The target is large ribosomal subunit protein uL11, from the Terrabacteria group: MAKKVTRIGKIQIEGGAAKPGAALASFGINMPQFCNAFNEATKNRKGEQVPVIITAYNDKSFDFVIKKAPLTSYLLKAVNAKKGSAKPNSVKIGKINVETLTKIAEEKMEDFNTTSLNSAINTVAGAAKSLGIEIEGNLPSNNDKEMHLKFKKEQN

The starting design is an 89-residue minibinder: SEQEMYRFFAEMLKRLPEPMSDVLWAFLQALQDDGDYEDAGEGSRRRLRLYERYRDEFRRAIREARRDPERAREMMEEVLRKVREEMQQ

Here is the predicted structure of the unmutated complex.
């Protein structure tokens, strides 16, 4: 009989610095075992807030998945900002070009579970607009295959 | 059942980018934090009623995500607001 899920959550923990506490207690898991495993898996990300998805089971066991930094973190870093705009439509915090959006999209495609780079770029562009980041350049359409060829040339 | 609920969240969260997935995570978190964890039977039934009441509204908003991700997120946040208001009663 397969284990039964009792809780799934996504939290952020500083890399290498997990310790038992209220956030982990709500999962009902073996906290020392989780902290040891998480800290080993994230020892090269100290000082960074690491997203982790924790699946808890009825026997106090767990699975976890380490996620890449949130999309907003990539975007804020790209414009050297600490946080997004409180009024994204009127107060802009920076500009980003399509080439930078594409690099972010390529890195995040694993998390998007998609094979379409143009779709991923438009997703990243939407997040950027929500933060108050202006986009320089032309975004691809879903039918614009030239975007894939352009980036291949630049990689060479 | 509660396992069907977890399968729904697992499937939807695999496919959603972070702005919208965060709203769906908040919905799941609200369901899991509603009530007494030590009373698994009653807590489970309450979570399932709330899940079943609102899941189709979330599903509709998620269908919009490919076409207009910002609008889909706003729709999902409105559904989450309704859930939180009901939980306060």

The binder's first two helices meet the target's stretch from Lys4 to Lys10, most of it a strand, along with target Ile53. The loop between these helices reaches target Pro70, Leu71, Lys108, Phe112 and Thr123. Every structure and outcome here comes from a prediction model, with nothing measured in an assay. Each trial changes the incumbent, the best binder design so far, and is judged against it.

## Trial 1: Tyr6 and Leu28

Tyr6Arg replaces a ring that lies along target Val5 to Ile8 and hydrogen-bonds to the backbone of target Thr6. Leu28Arg replaces another contact with target Ile8. Predicted affinity falls sharply, and the model cannot place the binder reliably. Charged side chains probably suit this partly nonpolar patch poorly.

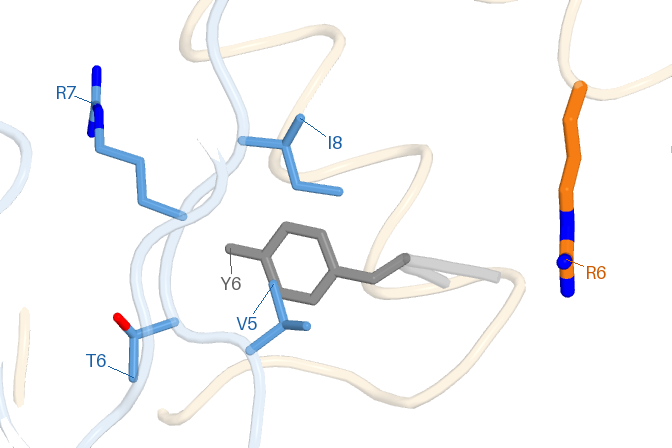
Tyr6Arg laid onto the earlier pose, with the old side chain gray, the new one orange and target Val5 to Ile8 blue. Each close-up shows one of several predicted models, with close polar atoms joined by dashes; only those that persist from model to model count as bonds in the text.

## Trial 2: Glu18 and Asp33

Glu18Pro alters a loop residue that rests against target Pro70 and Leu71, hydrogen-bonds to the latter's backbone and pairs with target Lys108. Asp33Asn neutralizes the salt-bridge partner of target Arg7. The variant is predicted to bind worse, and its placement is uncertain. Losing two acids that face basic residues may be responsible.

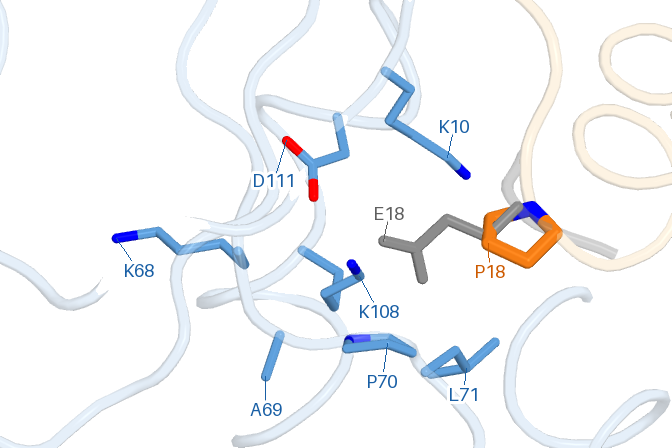
Glu18Pro among target residues including Pro70, Leu71 and Lys108.

## Trial 3: Met20 and Val83

Met20Leu, in helix 2, and Val83Ala, in helix 4, change residues without lasting target contacts. The modelled interaction gets stronger, and both are carried forward. Neither new residue engages the target, but the binder shifts and its Leu28 eases away from target Ile8. The contacts do not explain the gain.

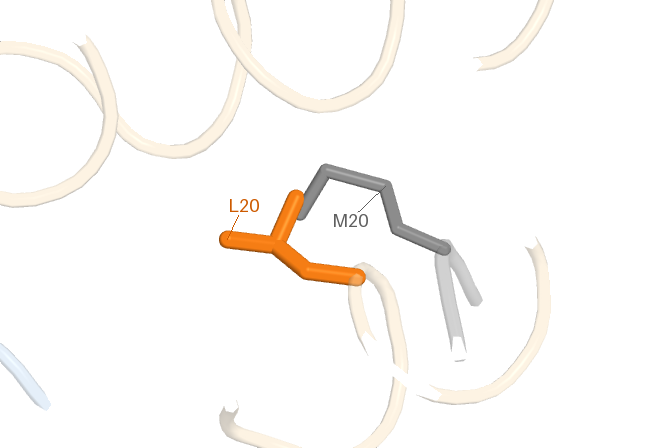
Met20Leu, with no target residue near enough to draw.

## Trial 4: Glu18, Asp22 and Arg73

Glu18Trp replaces the acid that meets target Pro70, Leu71 and Lys108. Asp22Tyr and Arg73Glu alter residues that, in this incumbent, graze target Lys10 and Ser130 respectively. By the model, this variant is far less likely to bind, and no dependable pose emerges. Bulky rings may be poor substitutes for acids near the target's lysines, though the charge reversal could also contribute.

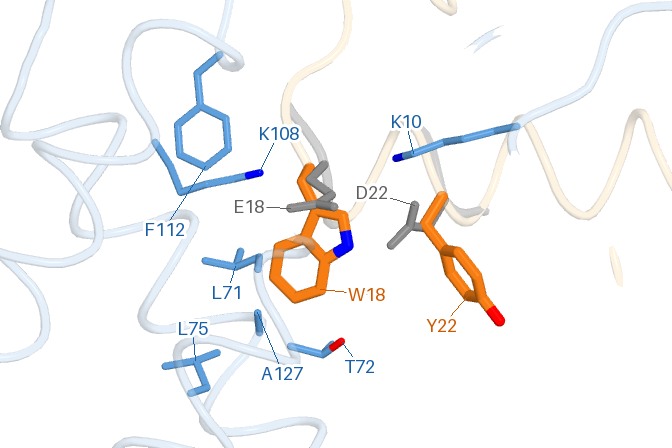
Glu18Trp and Asp22Tyr laid onto the earlier pose, near target Lys10, Leu71 and Lys108.

## Trial 5: Leu28

Leu28Ser shrinks a helix 2 residue that now only brushes target Ile8. It is predicted to be very harmful, leaving the binder's position unresolved. So faint a contact hardly explains the loss; leucine may also support the binder's own hydrophobic packing.

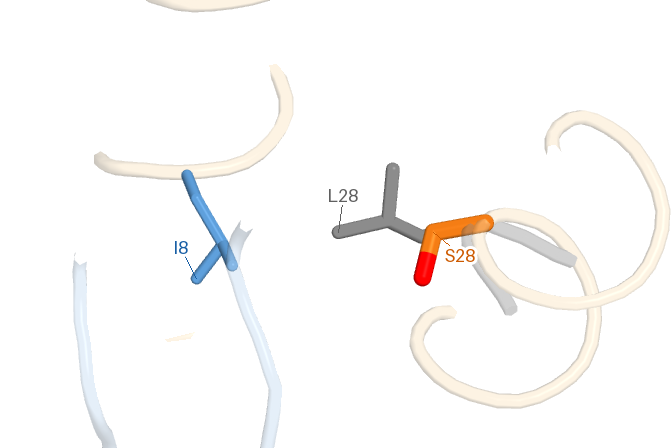
Leu28Ser laid onto the earlier pose, beside target Ile8.

## Trial 6: Ala10

Ala10Val enlarges a helix 1 residue that has no regular target partner. Predicted affinity rises, and the variant becomes the incumbent. The pose adjusts, with the valine just reaching target Ile8. A little more nonpolar bulk plausibly improves the fit there.

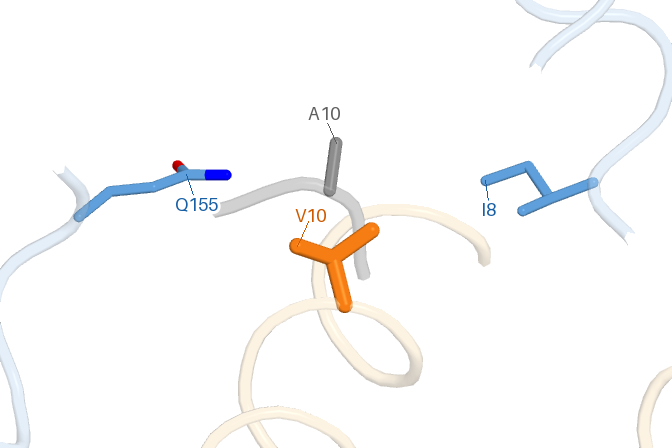
Ala10Val with target Ile8 and Gln155.

## Trial 7: Asp33 and Ala40

Asp33Asn removes the charge paired with target Arg7, while Ala40Pro alters a helix 3 residue that does not engage the target. The modelled interaction gets weaker. In a shifted pose, the asparagine hydrogen-bonds to target Arg7 and the proline finds no partner. Either the lost salt bridge or proline's tendency to disrupt helices could be the cause.

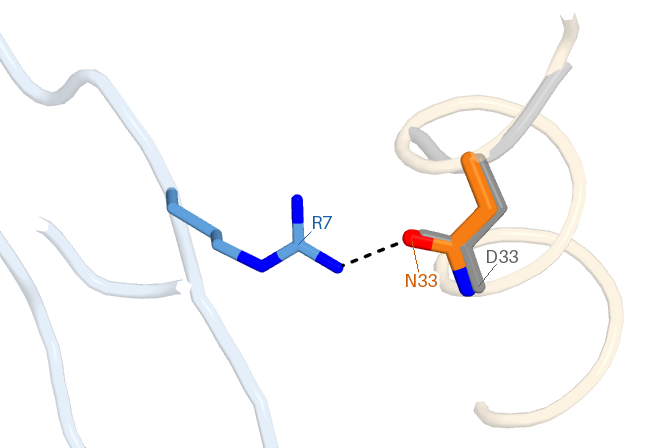
Asp33Asn beside target Arg7, with the old binder laid onto the new pose.

## Trial 8: Asp33 and Glu74

Asp33Asn, opposite target Arg7, now comes with Glu74Arg, at a helix 4 position lacking stable target contact. The design is predicted to bind much worse. The binder moves, its Asn33 hydrogen-bonds to target Arg7, and its Leu28 settles back against target Ile8. The new arginine stays unpaired, but both changes make the binder more positive, which may be unfavorable at this basic site.

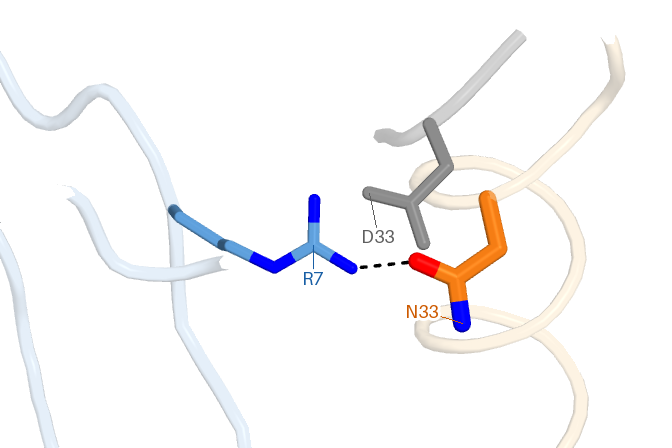
Asp33Asn with target Arg7.

## Trial 9: Lys14 and Asp33

Lys14Ile replaces a helix 1 residue that skims target Asn113, and Asp33Asn again alters the partner of target Arg7. Predicted affinity drops steeply. The isoleucine meets target Val65 and forms a backbone hydrogen bond with target Lys67, while binder Val10 and Leu28 press against target Ile8. However, binder Tyr6 loses target Thr6 and Arg7, and binder Asn33 is unpaired. The new contacts apparently cannot repay those losses along the strand.

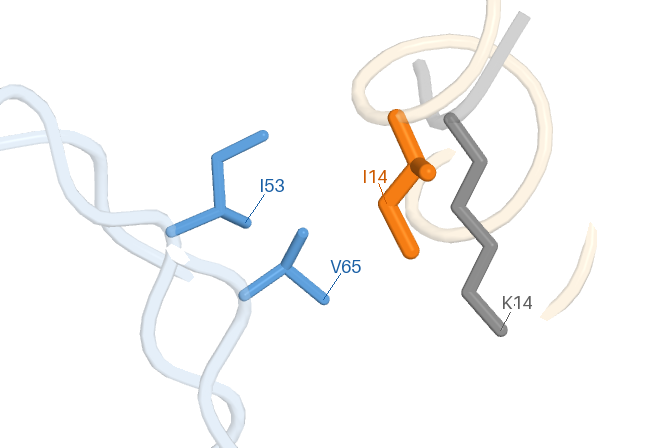
Lys14Ile near target Ile53 and Val65, with the old binder laid onto the new pose.

## Trial 10: Tyr6 and Lys14

Tyr6Arg removes the ring spanning target Val5 to Ile8, and Lys14Asp reverses a charge beside target Asn113. The model finds binding far less likely and offers no trustworthy pose. As in trial 1, losing the tyrosine is a plausible cause, but it is not tested alone.

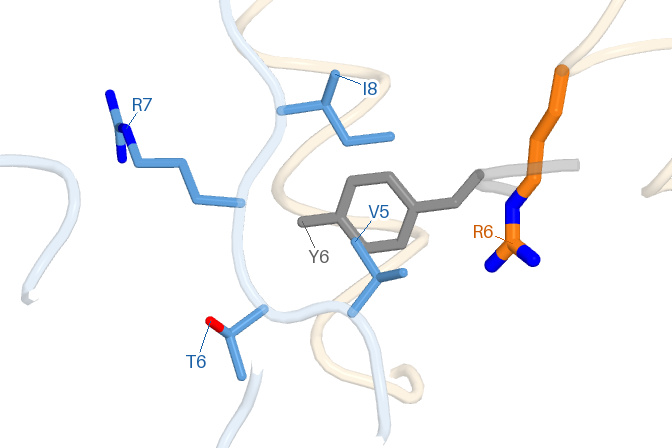
Tyr6Arg laid onto the earlier pose, along target Val5 to Ile8.

## Trial 11: Lys14, Ala40 and Glu86

Lys14Ile changes the light contact with target Asn113, while Ala40Pro and Glu86Asp affect residues without target partners. Together they are predicted to be very harmful. The pose moves, and none of the new residues holds onto the target. The contacts say little, though proline may distort helix 3.

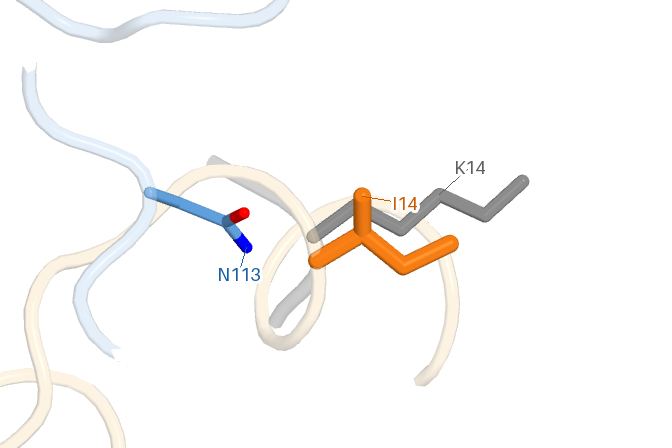
Lys14Ile near target Asn113, with the old binder laid onto the new pose.

## Trial 12: Lys14 and Asp33

Lys14Gln neutralizes the residue beside target Asn113, and Asp33Ala removes the acid paired with target Arg7. The modelled interaction gets much weaker. The binder shifts, with the glutamine still grazing target Asn113 and the alanine unpaired. The missing salt bridge is a likely contributor.

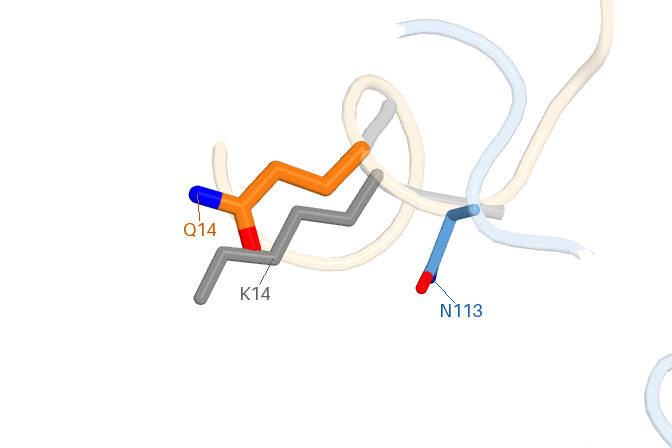
Lys14Gln near target Asn113, with the old binder laid onto the new pose.

## Trial 13: Lys14

Lys14Ile now comes alone, replacing the lysine that brushes target Asn113. Predicted affinity falls. The isoleucine lies against target Phe151 in an altered pose, so a nonpolar residue here may encourage a less favorable arrangement. A new hydrophobic contact need not improve the whole interface.

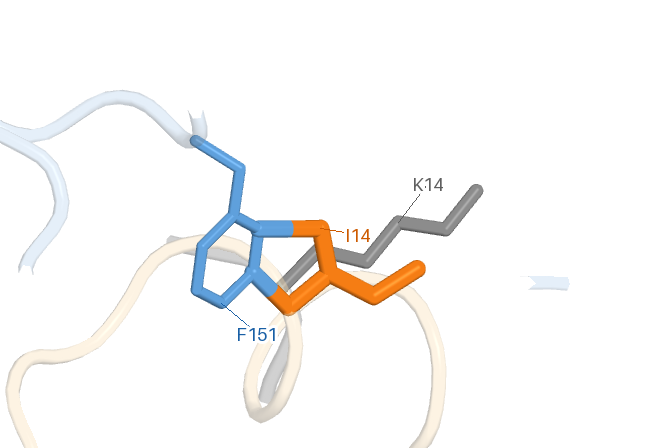
Lys14Ile beside target Phe151, with the old binder laid onto the new pose.

## Trial 14: Gln32 and Glu70

Gln32Phe replaces a residue that leans on target Arg7 and hydrogen-bonds to the backbone of target Ile8. Glu70Thr alters a helix 4 residue with no persistent target contact. The variant is predicted to bind far worse and cannot be placed with confidence. Phenylalanine's ring cannot supply that hydrogen bond, which may explain the loss.

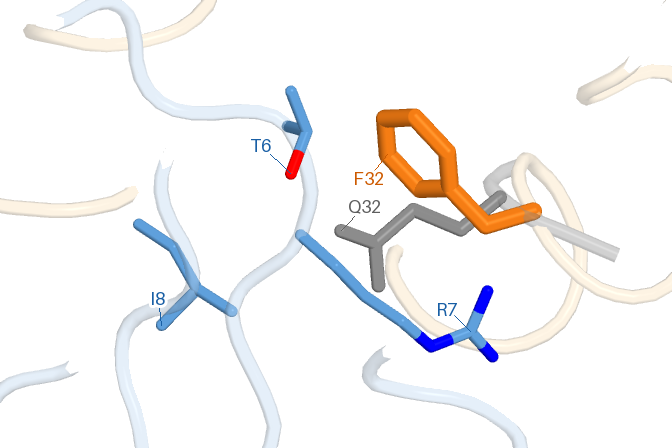
Gln32Phe laid onto the earlier pose, by target Thr6, Arg7 and Ile8.

## Trial 15: Trp25 and Gln32

Trp25Phe shrinks the ring covering target Ile8, Gly9, Lys10 and Ile53, while Gln32Met removes the amide bonded to the backbone of target Ile8. Binding becomes much less likely, by the model, and the pose is uncertain. Reduced coverage of the strand, the lost hydrogen bond, or both could be responsible.

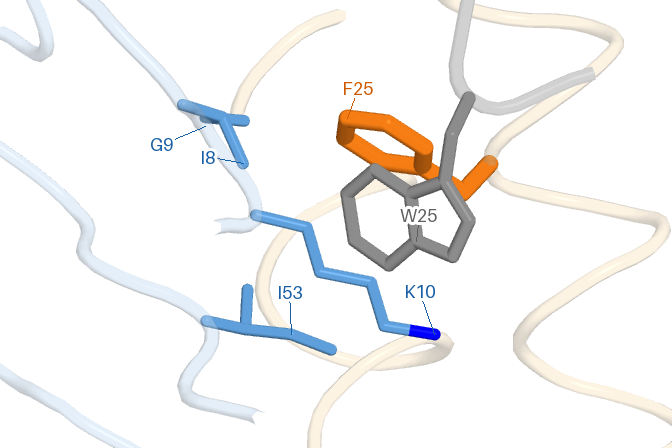
Trp25Phe with target Ile8, Gly9, Lys10 and Ile53.

## Trial 16: Gln3 and Pro17

Gln3Lys alters a residue that touches target Lys4 and Val5 and hydrogen-bonds to the latter's backbone. Pro17Val changes a loop residue currently without a firm target contact. Predicted affinity falls a long way, with no reliable pose. Repulsion from target Lys4 or a looser binder loop might account for it.

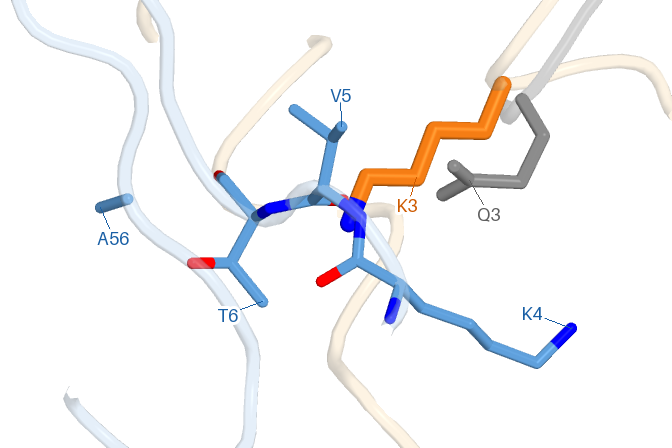
Gln3Lys laid onto the earlier pose, near target Lys4, Val5, Thr6 and Ala56.

## Trial 17: Asp22 and Glu70

Asp22Asn neutralizes a residue that skims target Lys10, and Glu70Gly removes a side chain with no target partner. The pair is predicted to be helpful and is kept. The asparagine still skims target Lys10, while the glycine lightly meets target Pro88, Asn89, Lys129 and Ser130. Binder Pro19 gains contact with target Ala127 and Leu131, and binder Asp68 hydrogen-bonds to target Asn89. Removing bulk may let the surfaces approach, although neither change is isolated.

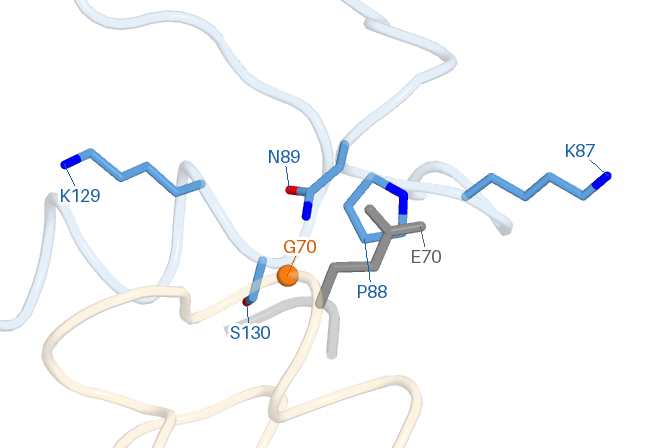
Glu70Gly with target Lys87, Pro88, Asn89, Lys129 and Ser130.

## Trial 18: Asn22, Asp33 and Asp34

Asn22Asp restores the acid beside target Lys10, Asp33Asn neutralizes the partner of target Arg7, and Asp34Ala removes an acid lacking regular target contact. The modelled interaction strengthens, and all three are kept. Binder Asp22 forms a salt bridge with target Lys10. Target Arg7 hydrogen-bonds to binder Asn33 and gains a salt bridge with binder Asp36. That substitute acid may explain why Asp33Asn is tolerated in this combination.

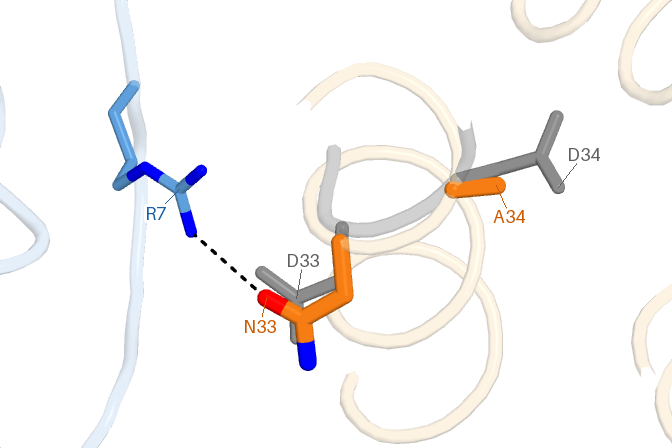
Asp33Asn and Asp34Ala with target Arg7.

## The resulting design

The best design comes from trial 18 and is predicted to bind far better than the start. It carries Ala10Val, Met20Leu, Asp33Asn, Asp34Ala, Glu70Gly and Val83Ala: SEQEMYRFFVEMLKRLPEPLSDVLWAFLQALQNAGDYEDAGEGSRRRLRLYERYRDEFRRAIREARRDPGRAREMMEEVLRKAREEMQQ

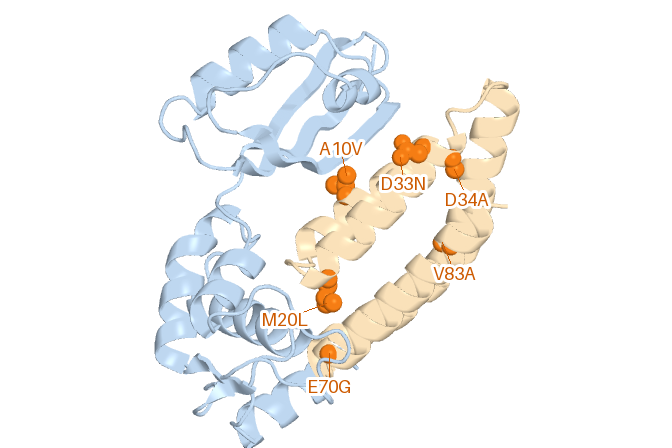
The whole final complex, with the target pale blue, the binder pale orange and side chains that differ from the start as orange spheres.

## What this target wants

The predictions favor aromatic side chains, binder Tyr6 and Trp25, over the target strand around Ile8, flanked by binder Gln3 and Gln32 hydrogen-bonding to the target backbone. They also favor acids facing the target's basic residues: binder Glu18 and Asp22 at target Lys10, and binder Asp33 or Asp36 at target Arg7. These positions are only changed in combinations, so their individual importance is inferred.

Single changes support valine over alanine at binder position 10, leucine over serine at 28, and lysine over isoleucine at 14. A second patch sets binder Pro19, Asp68, Pro69, Arg73 and Glu74 against the target's Pro88 loop and the helix around its Ser130, and appears to suit a minimal residue at binder position 70.

The predictions argue against replacing the strand-facing aromatics and glutamines, putting proline in helix 3, or leaving target Arg7 without an acidic partner.